# A nanobody interface on a clostridial DUF4351 protein

The surface covered by this nanobody is a largely helical face of a DUF4351 domain-containing protein from Clostridia, where leucine, methionine and phenylalanine side chains lie among lysines.

Target sequence: MFAIGYKEGKQQGQELVAKTILALKEKMFNGDVPKIMDMMNIPQADRTFYLEEINKLEEKQDKQHKRRQ

Starting nanobody: QVQLQESGGGLVQAGSSLRLACAATGSIKFLLMMGWYRQAPGKQRGMVAIIMFNGKIQYADSVKGRFTISRDNAKNTVYLQMNSLKPEDTATYYCHAVIALRLGGEVTIDEYWGQGTQVTVSS

Co-folded model of the target and the binder:
């Protein structure tokens, strides 16, 4: 039971971090993602992962604004 | 539902100290960032101090060394200790927070503002 809760907490934590970066990009810091990651103390080793997660989130938003014909 | 309530403003002489407090209440999953902004008449609202969930702090250059932001995580409260106050610090001070909520299994992140508290520093 502990291992299951830990795994879910890690995935929820990563989702929260990615959504936080994207929300701050949209609302604050003039969209400066490197600055946002510095303020959040995102380790360099994790930044490629979070950049990819942000791109996935932005792609979902863009699909909701499909182009018309 | 999130509300921010400021307190601690007032009228003081130059060189005095004040301590502002802002309590966040409501259905809060995570406080991602809290801080203070200020607006003087004829000026735009500007950042004074912010503190991130991880404890990282940023100050405006004009207040470094005089103001200290801190947070009580158990009370969802942020404080601004303002020392060596100057007439130029006169402004309405607004509490600001970026908060994560969980609604129906979805994480939603939004910003919230307090009503403001007046700080007036006379010479």
């Amino acid at each position: 039971m502990f291992a299951i809760g830990y795994k879910e907490g890690k995935q929820q934590g990563q989702e929260l971090v990615a959504k936080t970066i994207l929300a701050l990009k949209e609302k604050m810091f003039n969209g400066d993602v490197p600055k946002i990651m510095d303020m959040m103390n995102i380790p360099q080793a994790d930044r490629t992962f979070y950049l990819e997660e942000i791109n996935k989130l932005e792609e979902k938003q863009d699909k909701q604004h499909k182009r018309r014909q | 539902q999130v509300q921010l309530q400021e307190s601690g403003g007032g009228l003081v002489q130059a060189g005095s100290s004040l301590r502002l407090a802002c309590a966040a209440t409501g259905s809060i999953k995570f406080l991602l960032m809290m801080g203070w902004y200020r607006q003087a008449p004829g000026k735009q609202r500007g950042m004074v101090a912010i503190i991130m969930f991880n404890g990282k702090i940023q100050y405006a250059d004009s207040v470094k060394g005089r103001f200290t932001i801190s947070r009580d995580n158990a009370k969802n409260t942020v404080y601004l200790q303002m020392n060596s106050l100057k007439p130029e610090d006169t402004a309405t001070y607004y509490c600001h927070a970026v908060i994560a909520l969980r609604l129906g299994g979805e994480v939603t992140i939004d910003e919230y503002w307090g009503q403001g508290t007046q700080v007036t520093v006379s010479s």

Numbering runs sequentially along each chain, without an antibody scheme, and every substitution is in the nanobody. All structures and effects on binding are computational judgements drawn from predicted interfaces, not measurements. Each trial modifies the working design, the best so far, and is compared with it.

## The edges of the binding face

In the first trial, D110N leaves predicted affinity essentially unchanged. The CDR3 aspartate forms a salt bridge with target K27, whereas the neutral asparagine has no lasting partner. That bridge appears dispensable, although new contacts from binder L32 and F53 to the target's N-terminus may compensate. D110 stays.

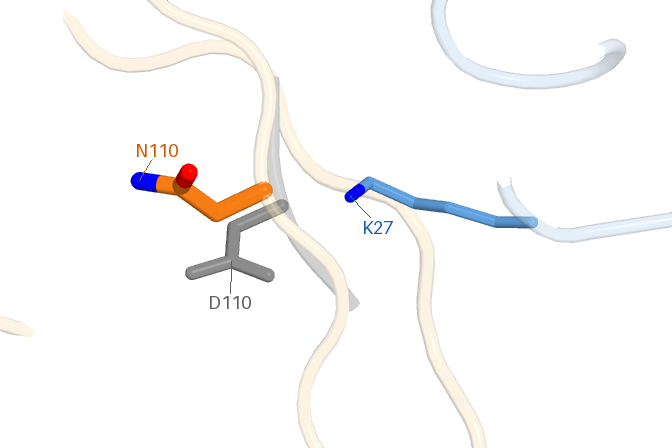
D110N beside target K27, with the old side chain in gray, the new one in orange and target residues in blue. The close-ups each come from a single predicted structure, whose polar contacts are dashed; a bond that most other predictions lack is treated as absent in the text.

The combination F30Y/M52E/K56R/Q58M ranks lower. In the working design, F30 of CDR1 rests against target L16, while M52 and K56 of CDR2 meet target M39. The variant cannot be placed reliably, so its contacts are unknown. A glutamate beside that nonpolar methionine is one plausible liability.

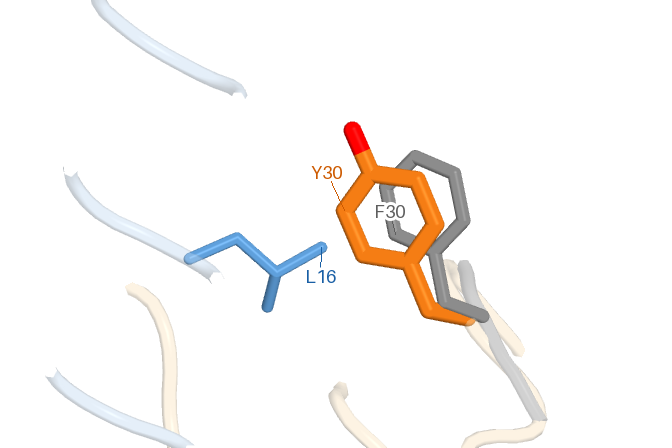
F30Y near target L16, with the variant laid onto the earlier design's pose.

L32F/R102L/D110P is predicted to diminish binding. It enlarges a CDR1 leucine lying against target T20, replaces an unengaged CDR3 arginine and removes the bridge to target K27. Proline might also strain CDR3, but no dependable binding geometry emerges to identify the cause.

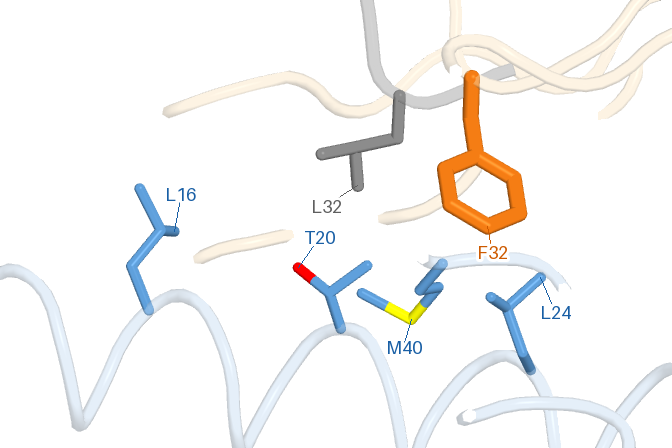
L32F with target L16, T20, L24 and M40.

With F30V, the ranking holds roughly level. The shorter valine gives up the phenylalanine's contact with target L16, suggesting that this contact contributes little. The working design is unchanged.

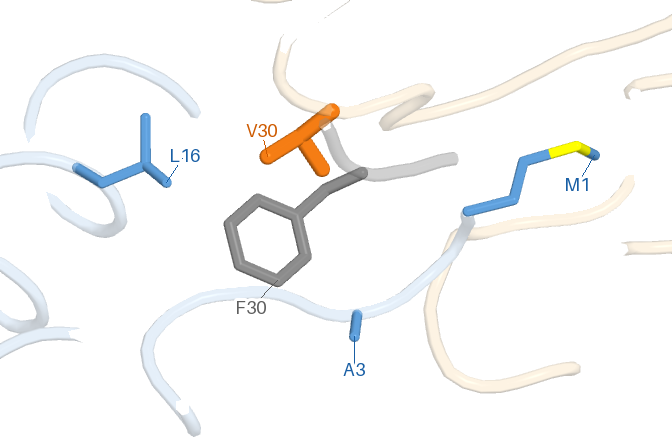
F30V with target M1, A3 and L16.

## CDR3 and the central helix

V98F is predicted to boost binding and enters the working design. In CDR3, valine touches target L24, while phenylalanine spreads across target A23, L24, K27 and M28. The ring probably buries more of this nonpolar patch, including the lysine's hydrocarbon stem. Nearby, binder H96 loses contact with target M28, and binder E111 gains a salt bridge to target K27.

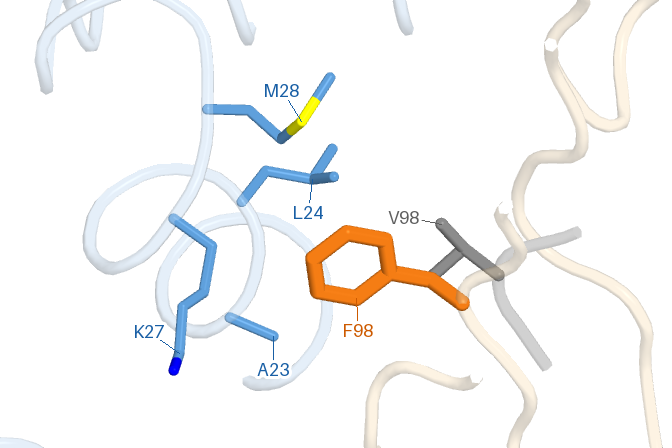
V98F against target A23, L24, K27 and M28.

For M52F/K56N/E106D/E111Y, predicted affinity is lower. The original K56 hydrogen-bonds to target N41 and the backbone of target D38, while E106 and E111 pair with target K19 and K27. Shortening or neutralizing these side chains could disrupt several polar links at once, but the variant's placement is too uncertain to tell.

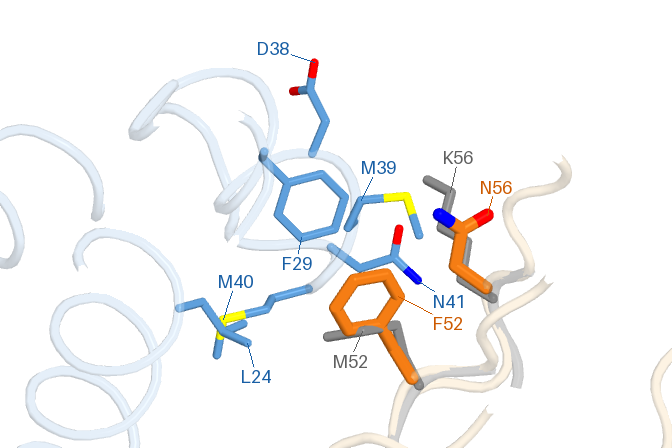
K56N and M52F near target F29, D38, M39 and N41, with the variant laid onto the earlier design's pose.

L101M makes no appreciable difference to the ranking. Neither side chain at this CDR3 position engages the target persistently, which probably explains the indifference. Leucine is retained.

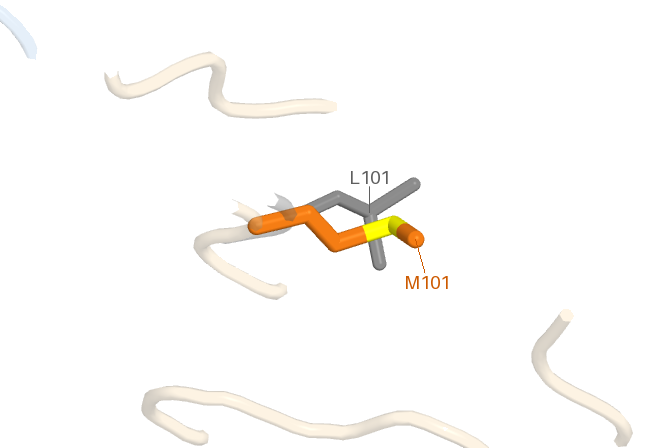
L101M, with no target residue close enough to be drawn.

## The lysine rim and CDR2

With Q58D/V107D/E111D, the modelled interface improves, and all three substitutions are carried forward. Q58 in CDR2 only grazes the target, whereas D58 forms a salt bridge with target K35. Position 107 keeps its backbone hydrogen bond to target K19, and D111 preserves the bridge to target K27. Added negative charge plausibly suits this lysine-rich rim, although no substitution is tested alone.

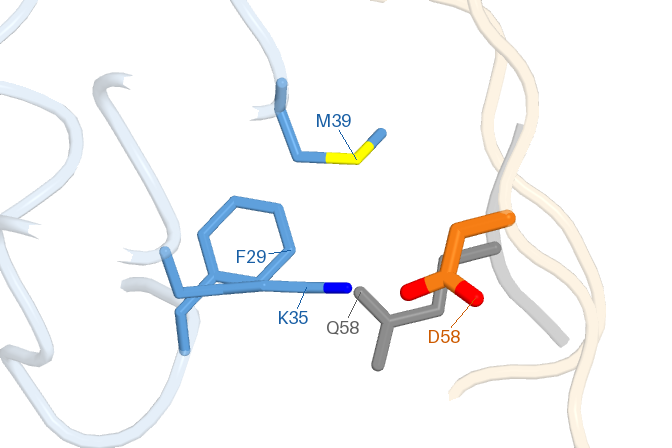
Q58D with target F29, K35 and M39.

L31I/M52F/T108V ranks far lower. In CDR1, I31 reaches target F2, where leucine had only brushed target M1. F52 extends the methionine's contact with target M39 to target F29 and M40, and position 108 remains unengaged. These richer contacts do not explain the decline.

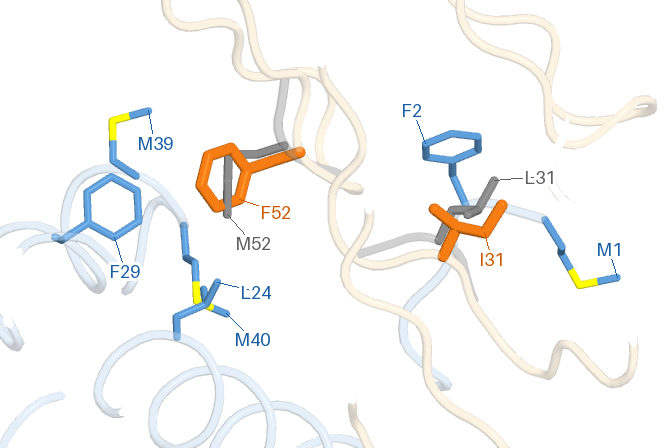
M52F and L31I with target M1, F2, F29, M39 and M40.

Under M34I/N54W/I57M/D107E, the modelled interface deteriorates sharply. N54 in CDR2 hydrogen-bonds to the backbone of target M39; tryptophan abandons that bond and reaches target G5, Y6, T20, M40 and N41. Binder F53 loses target M40, and binder K56 loses its hydrogen bond to target N41. The bulky indole may displace its neighbours, though the other substitutions, whose contacts are unchanged, could also contribute.

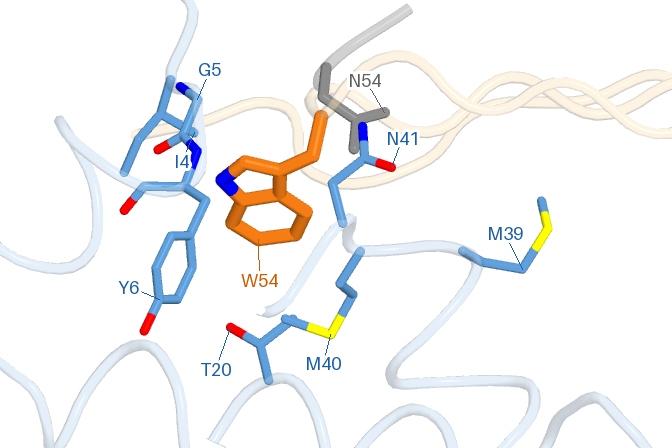
N54W with target G5, Y6, T20, M39, M40 and N41.

M52F on its own gives lower predicted affinity. The ring keeps the contact with target M39 and adds target L24, F29 and M40. These are chemically suitable partners, so the contacts alone do not account for the loss; the rigid ring may fit poorly among its present neighbours.

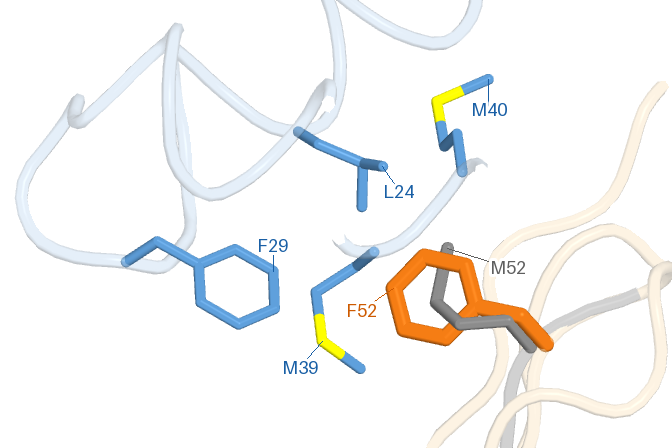
M52F with target L24, F29, M39 and M40.

## Nonpolar contacts across the three loops

I28W/F30L/F53L/E106D ranks about level and is not adopted. Position 28 stays clear of the target, L30 only skims target L16, and L53 loses the contact with target M40. The shorter D106 gives up the salt bridge to target K19, whose hydrogen bond to the binder backbone shifts from D107 to G105. The lost contacts seem dispensable in this combination.

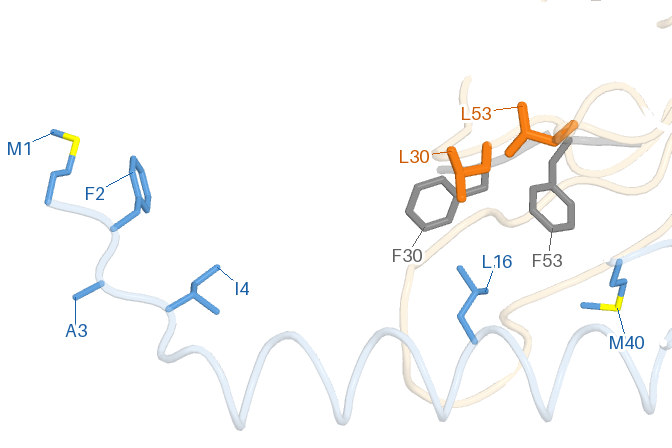
F30L and F53L with target F2, I4, L16 and M40.

I28S/M33V/I109V leaves predicted affinity much as it was. Position 28 again has no partner, and V33 in CDR1 retains the methionine's contacts with target L24 and M28. In CDR3, V109 keeps target K19 and A23 but loses target L16 and T20. Smaller nonpolar residues appear tolerable at both sites, but the working design stands.

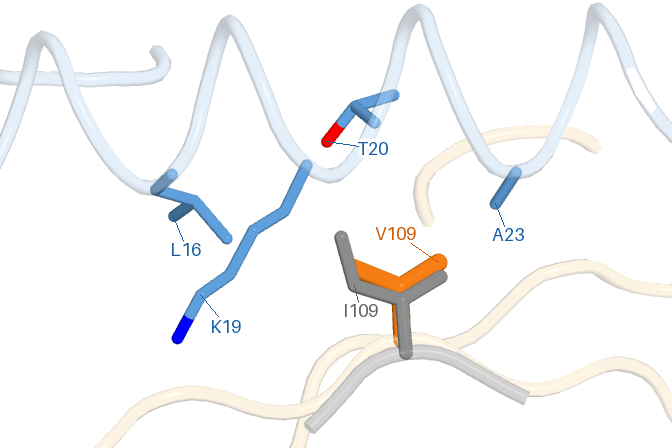
I109V with target L16, K19, T20 and A23.

M33V/M52F/I109V/D110T is predicted to boost binding, and this variant becomes the working design. V33 retains target L24 but releases target M28, and F52 spans target L24, F29, M39 and M40. V109 lies along target K19, T20 and A23, while T110, like the aspartate it replaces, has no stable partner.

M52F alone ranks lower, and the two valines are neutral alongside I28S, so the gain seems to depend on the combination. Since positions 33 and 52 both meet target L24, the smaller valine may make room for the ring. An effect of D110T cannot be excluded.

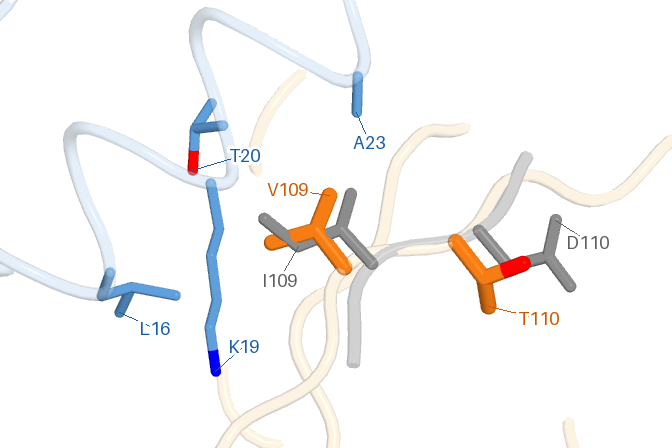
I109V and D110T with target L16, K19, T20 and A23.

## CDR2 and the methionine-rich patch

Predicted affinity for I50K/F53Y/D58S is far lower. In the working design, I50 sits against target M28 and F29, F53 meets target F2 and M40, and D58 pairs with target K35. Burying a lysine and removing a salt bridge could both be costly, but the variant has no trustworthy modelled position from which to judge.

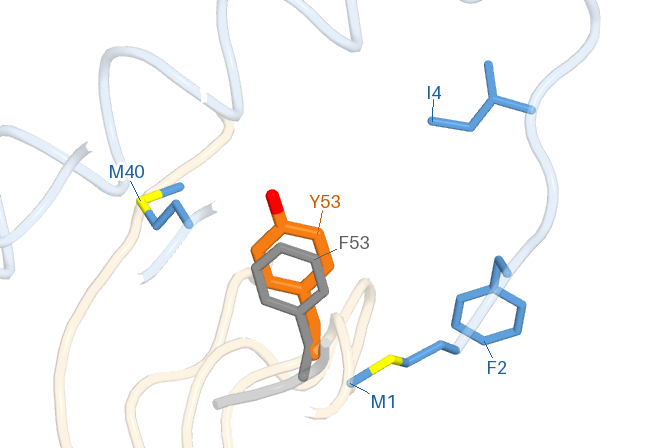
F53Y with target M1, F2, I4 and M40.

F52W/F53I/R102Q also ranks much lower. Tryptophan reaches the same target residues as F52, isoleucine loses the contacts with target F2 and M40, and glutamine loses a marginal approach to target E8. Crowding at 52 or the missing ring at 53 may matter, although the earlier variant containing F53L shows no penalty.

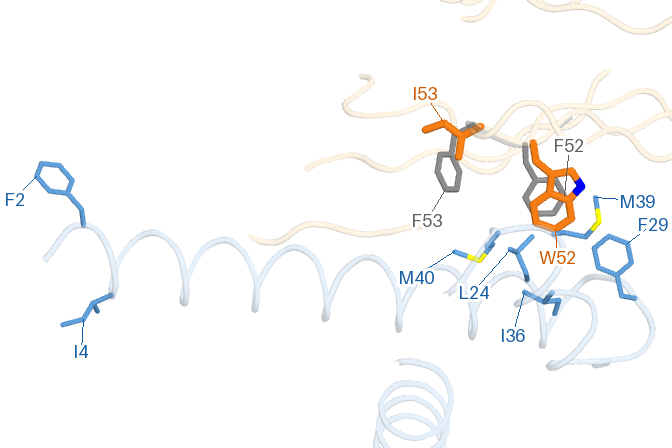
F52W and F53I with target F2, L24, F29, M39 and M40.

With L32H/I50M/F53S, the modelled interface deteriorates. H32 adds a hydrogen bond to target T20 and a contact with target L16, and M50 preserves the contacts with target M28 and F29. Serine, however, relinquishes target F2 and M40, and binder F52 loses target L24. The new polar bond may be insufficient to offset the lost nonpolar burial.

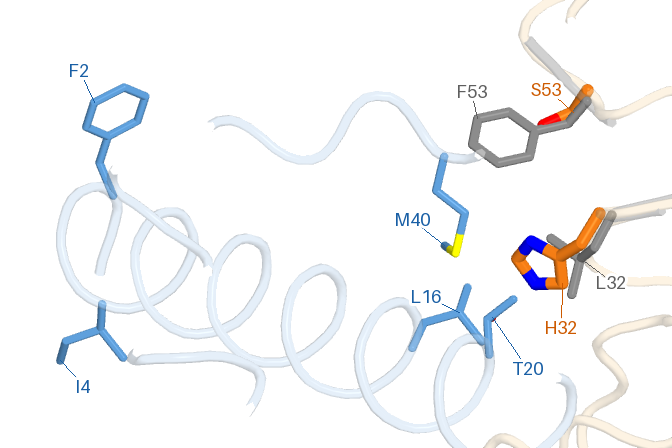
L32H and F53S with target F2, L16, T20 and M40.

## What the target favors

The best design carries M33V/M52F/Q58D/V98F/V107D/I109V/D110T/E111D. It ranks far higher than the starting nanobody, and its predicted interface is moderately confident.

Final nanobody: QVQLQESGGGLVQAGSSLRLACAATGSIKFLLVMGWYRQAPGKQRGMVAIIFFNGKIDYADSVKGRFTISRDNAKNTVYLQMNSLKPEDTATYYCHAFIALRLGGEDTVTDYWGQGTQVTVSS

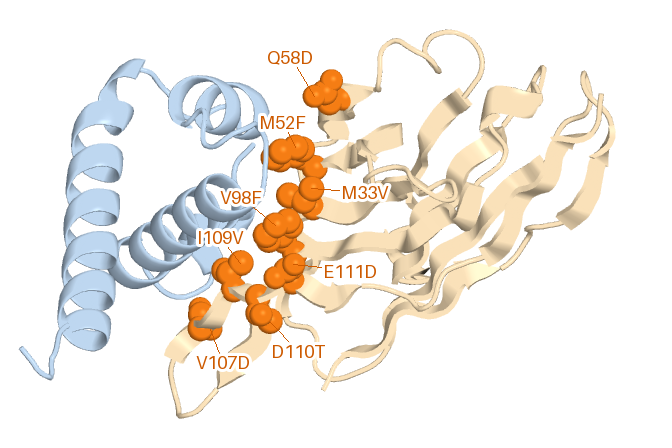
The final complex, with the target in pale blue, the binder in pale orange and side chains that differ from the start as orange spheres.

The predictions favor nonpolar coverage of target A23, L24, M28, F29, M39 and M40. Phenylalanine at binder position 98 has the clearest individual support. Phenylalanine at 52 is favored only in company with V33, V109 and T110, while I50 and F53 complete the nonpolar surface.

Around this core, the favored design sets acidic binder residues D58, E106 and D111 against target K35, K19 and K27, respectively, although the bridge from E106 appears expendable in one combination. Binder N54 and K56 supply hydrogen bonds to the target backbone at M39 and D38. Binder positions 28, 30, 101 and 110 seem comparatively permissive.

The predictions argue against charge at binder positions 50 and 52, tryptophan at 52 or 54, and polar replacements at 53, though each warning comes from combined substitutions. They favor side chains that fit together over those that merely touch more of the target.